Scientist: The target is an RES domain-containing protein: MPPVETGERLSRYILQKSHVRQDNTLRADPFIPHPHADLSVTRHLELDAKAIWDIGEDVARQTGKALHGRAENLAGAYQGQSLSVVAAPVAGNRNHANVIGWPADKPAQKIIALEIAARSRYVPRPE

The starting minibinder is: MSEEEEEEELEEEIEDALERIYTKAVRLLIERYPDDPGAGLKVLREFYEAMSELFRELMRRRR

Predicted complex (target, then binder):
């Protein structure tokens, strides 16, 4: 997989309804790294919308949760927080990437997550 | 619902309100200054951190 470019679209799948507000804004929660100070995202590179949603369904299934939607950001939203987005293909998702470089300080992680959430675009799962 | 559970729910509601104010302000700043929100963002972070800390202190003193 090629290096992640700043202008590349990434999705963070939303697996809890409480992570999105009624006005479709996102809380910080899906962007907080847990437990290992890395955060999984899916690269849109070479994927159509169906493939992006199919991957999200697989992620939800693997964790025993329901897929509610996805939060889209350009990779630059993470990189502008001094984080790195590193391609990390895994079985069942060759478009997997890790967002790394998080500060160890949990309150600092929360501020970063809030700012990424503020930039994000929520896309609800199609019915 | 116990008094402690009601207080925890209120605390969570206020924390969420502060987060909404902060993220809305960040969104507007970025929309207005997409290439360089820098100094404004620093001020908003400091304001949010101060408000959050003040709120936590007030809730602590009620106990």
């Amino acid at each position: 997989m090629p290096p992640v470019e700043t202008g590349e679209r990434l999705s963070r799948y939303i697996l809890q309804k409480s992570h999105v507000r009624q006005d479709n804004t996102l809380r910080a929660d899906p962007f907080i790294p847990h437990p290992h100070a890395d955060l999984s995202v899916t690269r849109h590179l070479e994927l159509d919308a169906k493939a992006i949603w199919d991957i999200g369904e697989d992620v939800a299934r693997q964790t025993g949760k329901a897929l509610h939607g996805r939060a889209e950001n350009l990779a630059g939203a993470y990189q502008g927080q001094s984080l790195s987005v590193v391609a990390a293909p895994v079985a069942g998702n060759r478009n997997h990437a890790n967002v790394i470089g998080w500060p160890a300080d949990k309150p600092a992680q929360k501020i970063i997550a809030l700012e990424i959430a503020a930039r994000s675009r929520y896309v609800p799962r199609p019915e | 619902m116990s008094e402690e559970e009601e207080e925890e729910e209120l605390e969570e509601e206020i924390e969420d309100a502060l987060e909404r104010i902060y993220t809305k302000a960040v969104r507007l700043l970025i929309e207005r200054y997409p290439d360089d929100p820098g100094a404004g963002l620093k001020v908003l972070r400091e304001f949010y951190e101060a408000m959050s800390e003040l709120f936590r202190e007030l809730m602590r003193r009620r106990r």

Colleague: All structures and binding effects here are computed rather than measured, and may be mistaken.

Scientist: Is there any binding penalty from E19Y+R45D?

Colleague: Yes, a large predicted penalty. In the starting binder, Glu19 on helix 1 forms a salt bridge with target Lys110, and Arg45 on helix 2 forms another with target Glu115. The variant cannot be placed reliably. Removing one charge and reversing the other probably spoils both pairings.

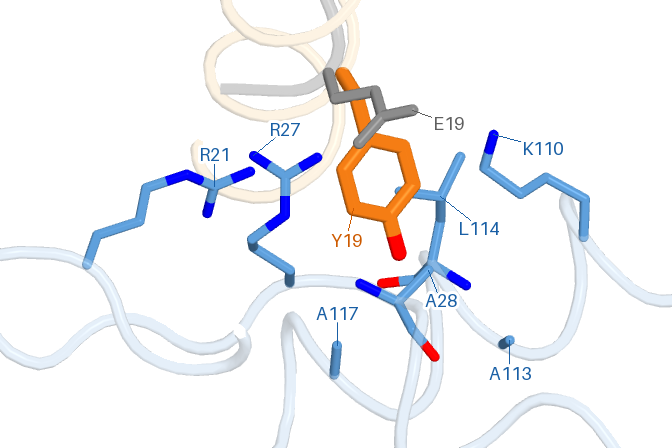
E19Y overlaid on the earlier pose near target Lys110 and Leu114, with the old side chain gray, the new one orange and target residues blue. In every panel, a dashed line is a polar contact in that particular model; only those that persist from model to model count as bonds in the text.

Scientist: I'm considering ordering E19K. Does it bind better or worse than the working design?

Colleague: Far worse, by prediction. Its position on the target is uncertain, but lysine would put a positive charge beside target Lys110, likely turning attraction into repulsion.

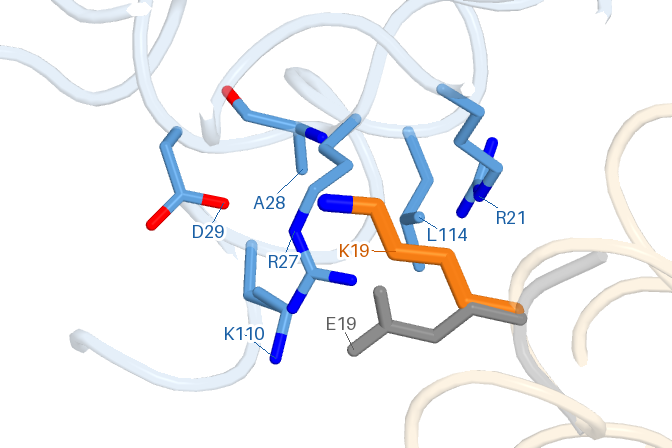
E19K overlaid on the earlier pose near target Lys110 and Leu114.

Scientist: What does D36G do to binding strength?

Colleague: Predicted strength decreases. Neither aspartate nor glycine in this binder loop keeps contact with the target. Elsewhere, binder Thr23 loses its packing against target Leu114, though the contacts don't explain why.

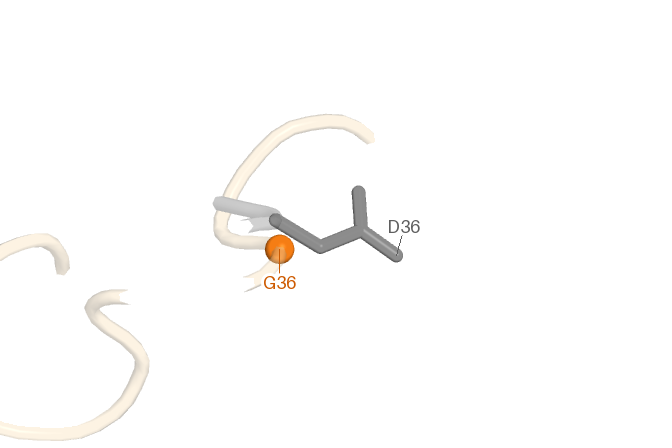
D36G, with no target residue near enough to draw.

Scientist: Is Y22K harmful or helpful to the complex?

Colleague: Very harmful in the model. Binder Tyr22, on helix 1, lies against target Leu114 and Glu115 and hydrogen-bonds to the latter. Lysine yields no dependable arrangement, suggesting that a charge complementary to Glu115 cannot replace the ring and its hydroxyl.

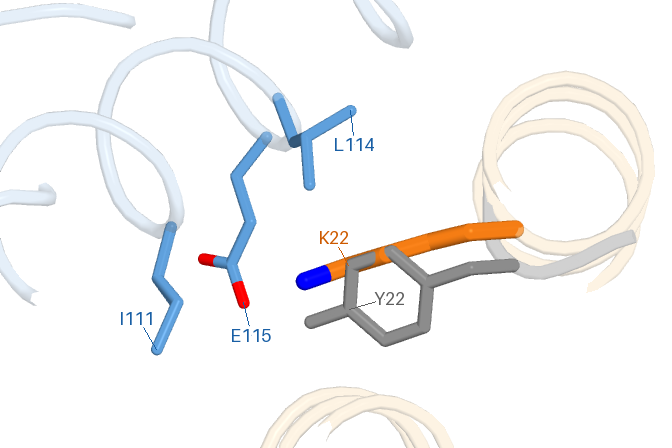
Y22K beside target Ile111, Leu114 and Glu115.

Scientist: A labmate thinks D16Y+E19P+E49H binds more poorly than the working design. Is that true?

Colleague: Yes, predicted binding is much poorer, with no clear bound position. The binder gives up the acids that pair with the target: Asp16 with Arg21 and Arg27, and Glu19 with Lys110. Proline may also distort helix 1. Binder Glu49 only grazes target Ile111, but the three effects can't be separated.

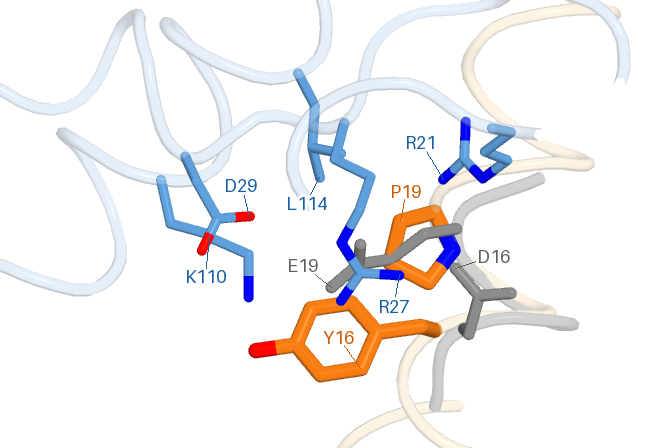
D16Y and E19P overlaid on the earlier pose near target Arg21, Arg27 and Lys110.

Scientist: Is Y22L bad news for binding?

Colleague: Yes, predicted binding falls, though less than with lysine. The placement is uncertain. Leucine might preserve some hydrophobic contact with target Leu114, but its side chain cannot hydrogen-bond to Glu115.

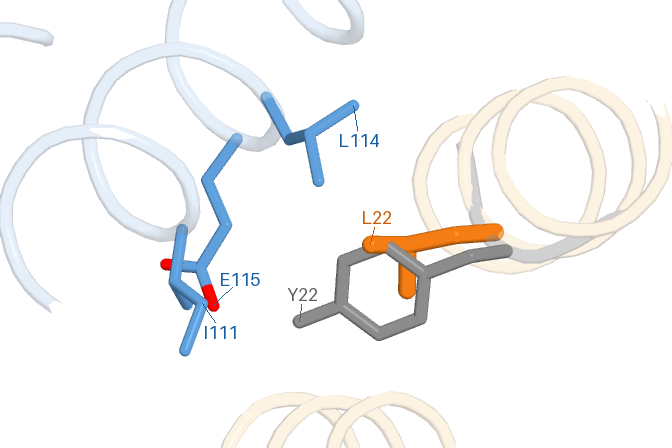
Y22L beside target Ile111, Leu114 and Glu115.

Scientist: Does R45N+E49W carry a binding penalty?

Colleague: A heavy one is predicted, and no trustworthy complex emerges. Binder Arg45 rests against target Ile111 while pairing with Glu115, and short, neutral asparagine is unlikely to do both jobs. The bulky tryptophan one helical turn away may also contribute.

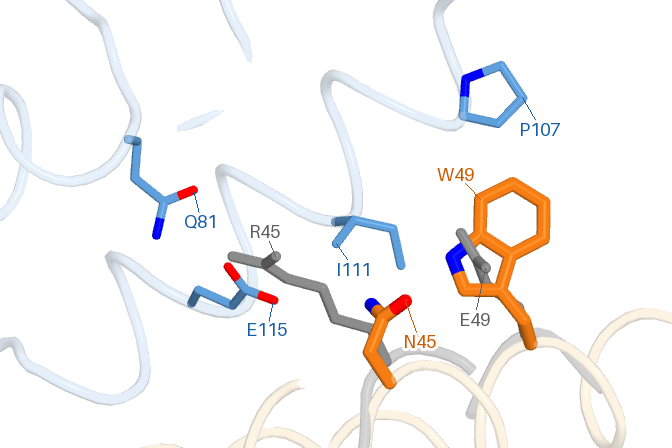
R45N and E49W overlaid on the earlier pose near target Ile111 and Glu115.

Scientist: If I order I30V+L41I, should I expect better or worse binding?

Colleague: Expect worse. Binder Ile30, on helix 1, leans on target Arg119, and Leu41, on helix 2, on target Glu115. Shortening one and rebranching the other may loosen that fit, although the new contacts are uncertain.

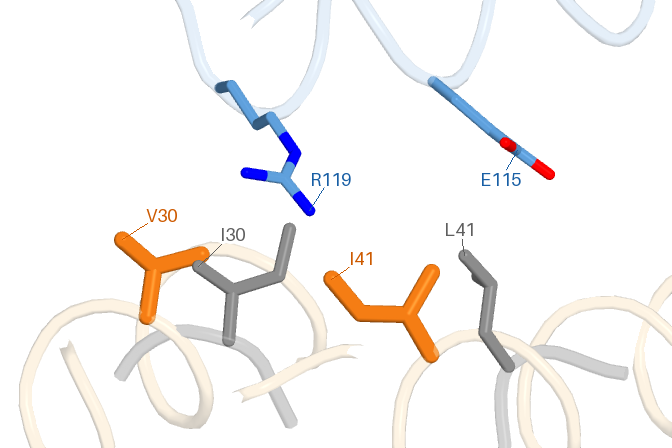
I30V and L41I beside target Glu115 and Arg119.

Scientist: How does E19D affect binding strength?

Colleague: Predicted strength increases. Binder Asp19 keeps both the salt bridge to target Lys110 and the packing against Leu114. The shorter acid may hold its charge in place with less flexibility, but the unchanged contacts don't settle the reason. This variant replaces the start as the working design.

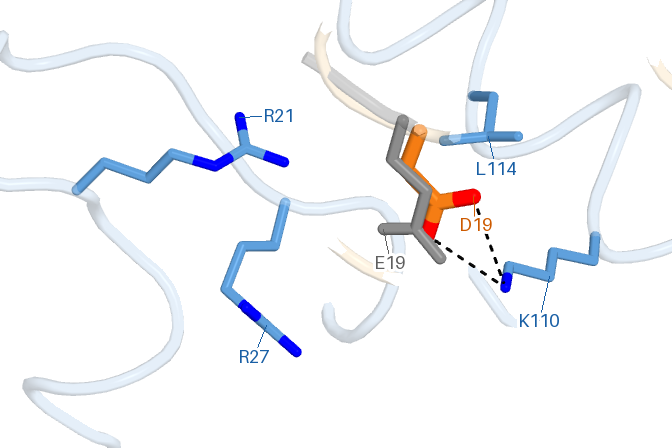
E19D beside target Lys110 and Leu114.

Scientist: Does L41A help or harm the complex?

Colleague: It does substantial harm in the prediction. Alanine no longer reaches target Glu115, and binder Thr23 trades target Leu114 for Thr25. That suggests bulk at position 41 helps seat the whole binder.

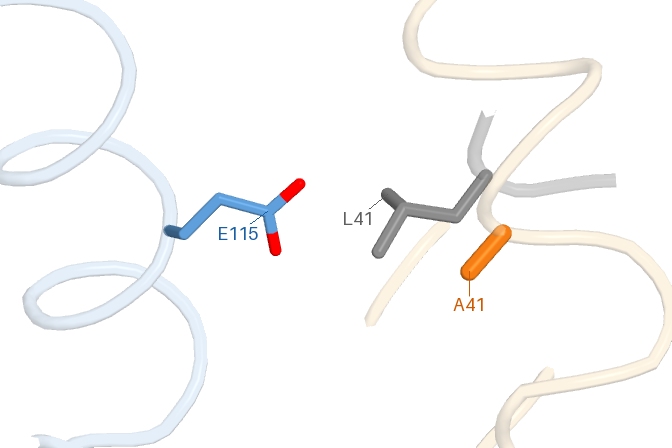
L41A near target Glu115.

Scientist: Is my labmate right that Y22K+I30V+L41I binds more poorly than the working design?

Colleague: Yes, far more poorly as modelled, with no settled placement. These substitutions again alter the side chains facing target Leu114, Glu115 and Arg119, and having Asp19 in the binder does not rescue them.

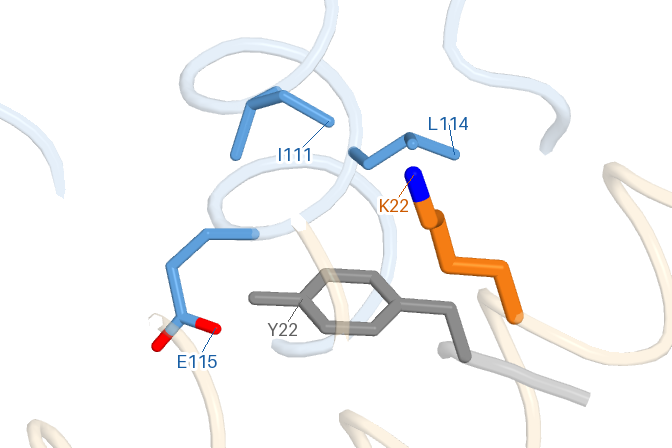
Y22K near target Ile111, Leu114 and Glu115.

Scientist: Would D19K+Y22F+R27M be bad news?

Colleague: Very bad news for predicted binding. The variant reverses the charge facing target Lys110, removes the hydroxyl that bonds to Glu115, and drops the helix 1 arginine that hydrogen-bonds to the backbone of target Ala118. Any of these could matter, and the resulting geometry is unreliable.

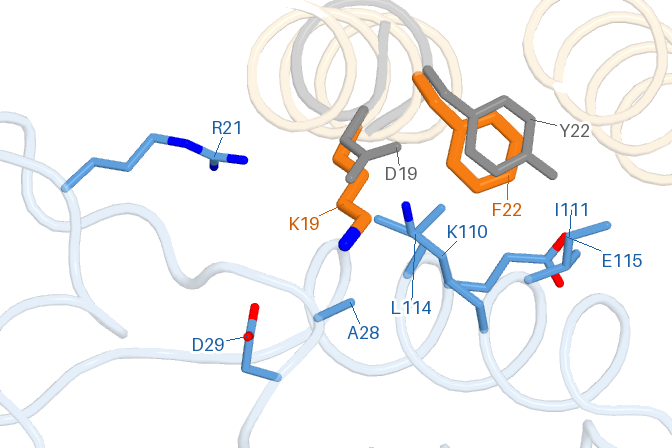
D19K and Y22F overlaid on the earlier pose near target Lys110, Leu114 and Glu115.

Scientist: Any penalty from D16L+Y22I+I30E?

Colleague: Yes, a severe computed penalty. Binder Leu16 loses the salt bridges to target Arg21 and Arg27, merely brushing the latter, and Ile22 makes no lasting contact. Binder Glu30 does gain a salt bridge to target Arg119, as does binder Lys24 to target Asp23, while binder Thr23 leaves target Leu114 for Arg21 and Thr25. The new pairings apparently cannot make up for those lost.

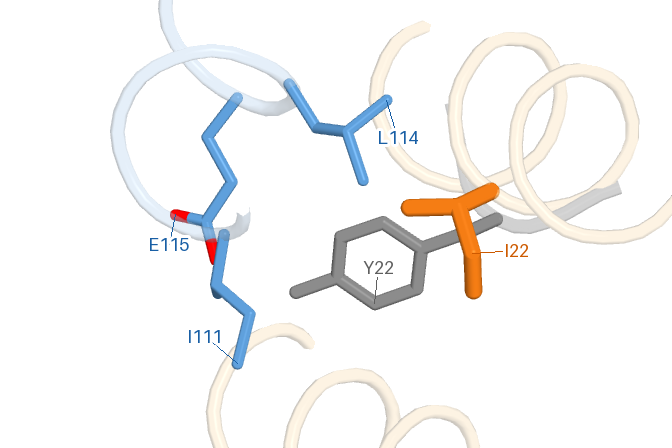
Y22I near target Ile111, Leu114 and Glu115.

Scientist: Suppose I order D19T+R20M+E49P. Does it bind better or worse?

Colleague: Much worse, according to the prediction, which finds no convincing fit. The binder loses the charges that pair Asp19 with target Lys110 and Arg20 with target Asp23. Binder Glu49, which touches target Ile111 in the working design, becomes a proline that could kink helix 2.

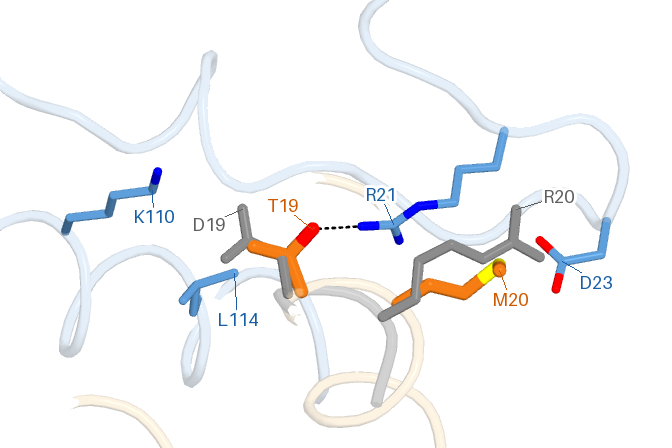
D19T and R20M near target Arg21, Asp23, Lys110 and Leu114.

Scientist: What is the impact of R20Y+L54A on binding strength?

Colleague: Computed strength rises. Binder Arg20, on helix 1, pairs with target Asp23 but also sits against the positively charged target Arg21. Tyr20 packs against both and hydrogen-bonds to Asp23, plausibly relieving repulsion while keeping a polar link. Position 54, on binder helix 2, has no stable target contact before or after, though it could contribute indirectly. Both substitutions join the working design.

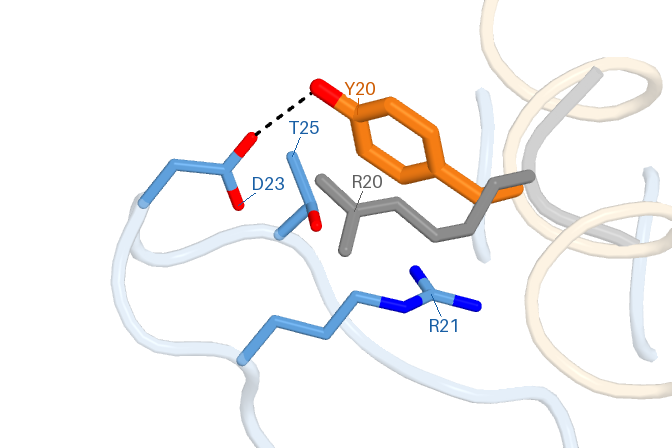
R20Y beside target Arg21, Asp23 and Thr25.

Scientist: Is L28S+A39P+L41I harmful or helpful?

Colleague: Helpful, by prediction, so all three are kept. Binder Leu41 only skims target Glu115 in the working design, and Ile41 lightly touches both Glu115 and Arg119. Binder positions 28, on helix 1, and 39, on helix 2, have no persistent target contact either way. These contacts hardly explain the gain, and since L41I also appears in losing variants, it can't take the credit alone.

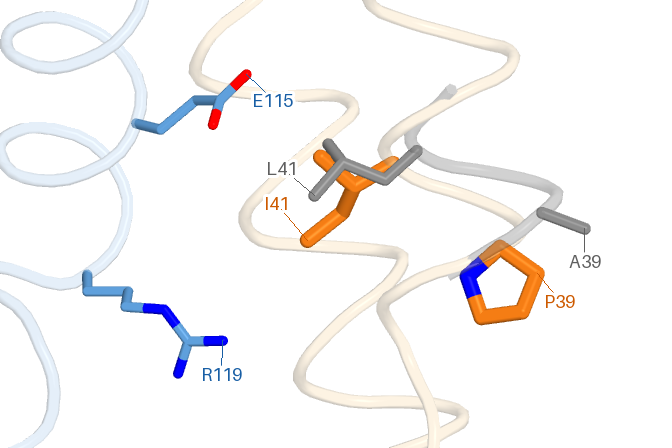
L41I and A39P, with target Glu115 and Arg119.

Scientist: Which design comes out best overall?

Colleague: The one carrying E19D+R20Y+L28S+A39P+L41I+L54A. It is predicted to bind far better than the start, with a confidently modelled interface. Its sequence is: MSEEEEEEELEEEIEDALDYIYTKAVRSLIERYPDDPGPGIKVLREFYEAMSEAFRELMRRRR

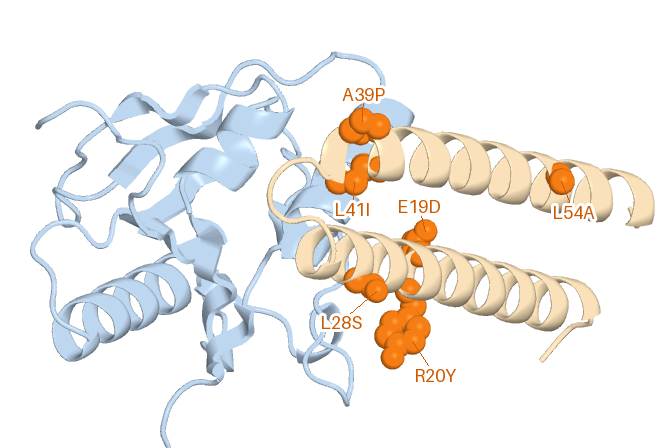
The final complex, with the target pale blue, the binder pale orange and side chains that differ from the start as orange spheres.

Scientist: What does this target want from a binder?

Colleague: The predictions favor complementary charges around a closely packed target helix. On the binder, that means Asp16 facing target Arg21 and Arg27, an acid at 19, preferably aspartate, facing target Lys110, and Arg45 facing target Glu115. Tyrosine is favored at 22, where it both packs and hydrogen-bonds, and appears to suit 20, beside the target's oppositely charged Arg21 and Asp23.

Binder Thr23, Val26, Ile30 and Tyr48 cover target Ile111, Leu114, Ala118 and Arg119, while binder Arg27 bonds to the target backbone at Ala118 and Ser120, although none of these binder positions is varied alone. Position 41 seems to need a sizeable hydrophobic side chain.

The predictions argue against lysine at 19, replacing Tyr22 and shrinking 41 to alanine. Combinations that remove Asp16 or Arg45, or put proline at 19 or 49, also fare poorly, though proline at 39 is accommodated.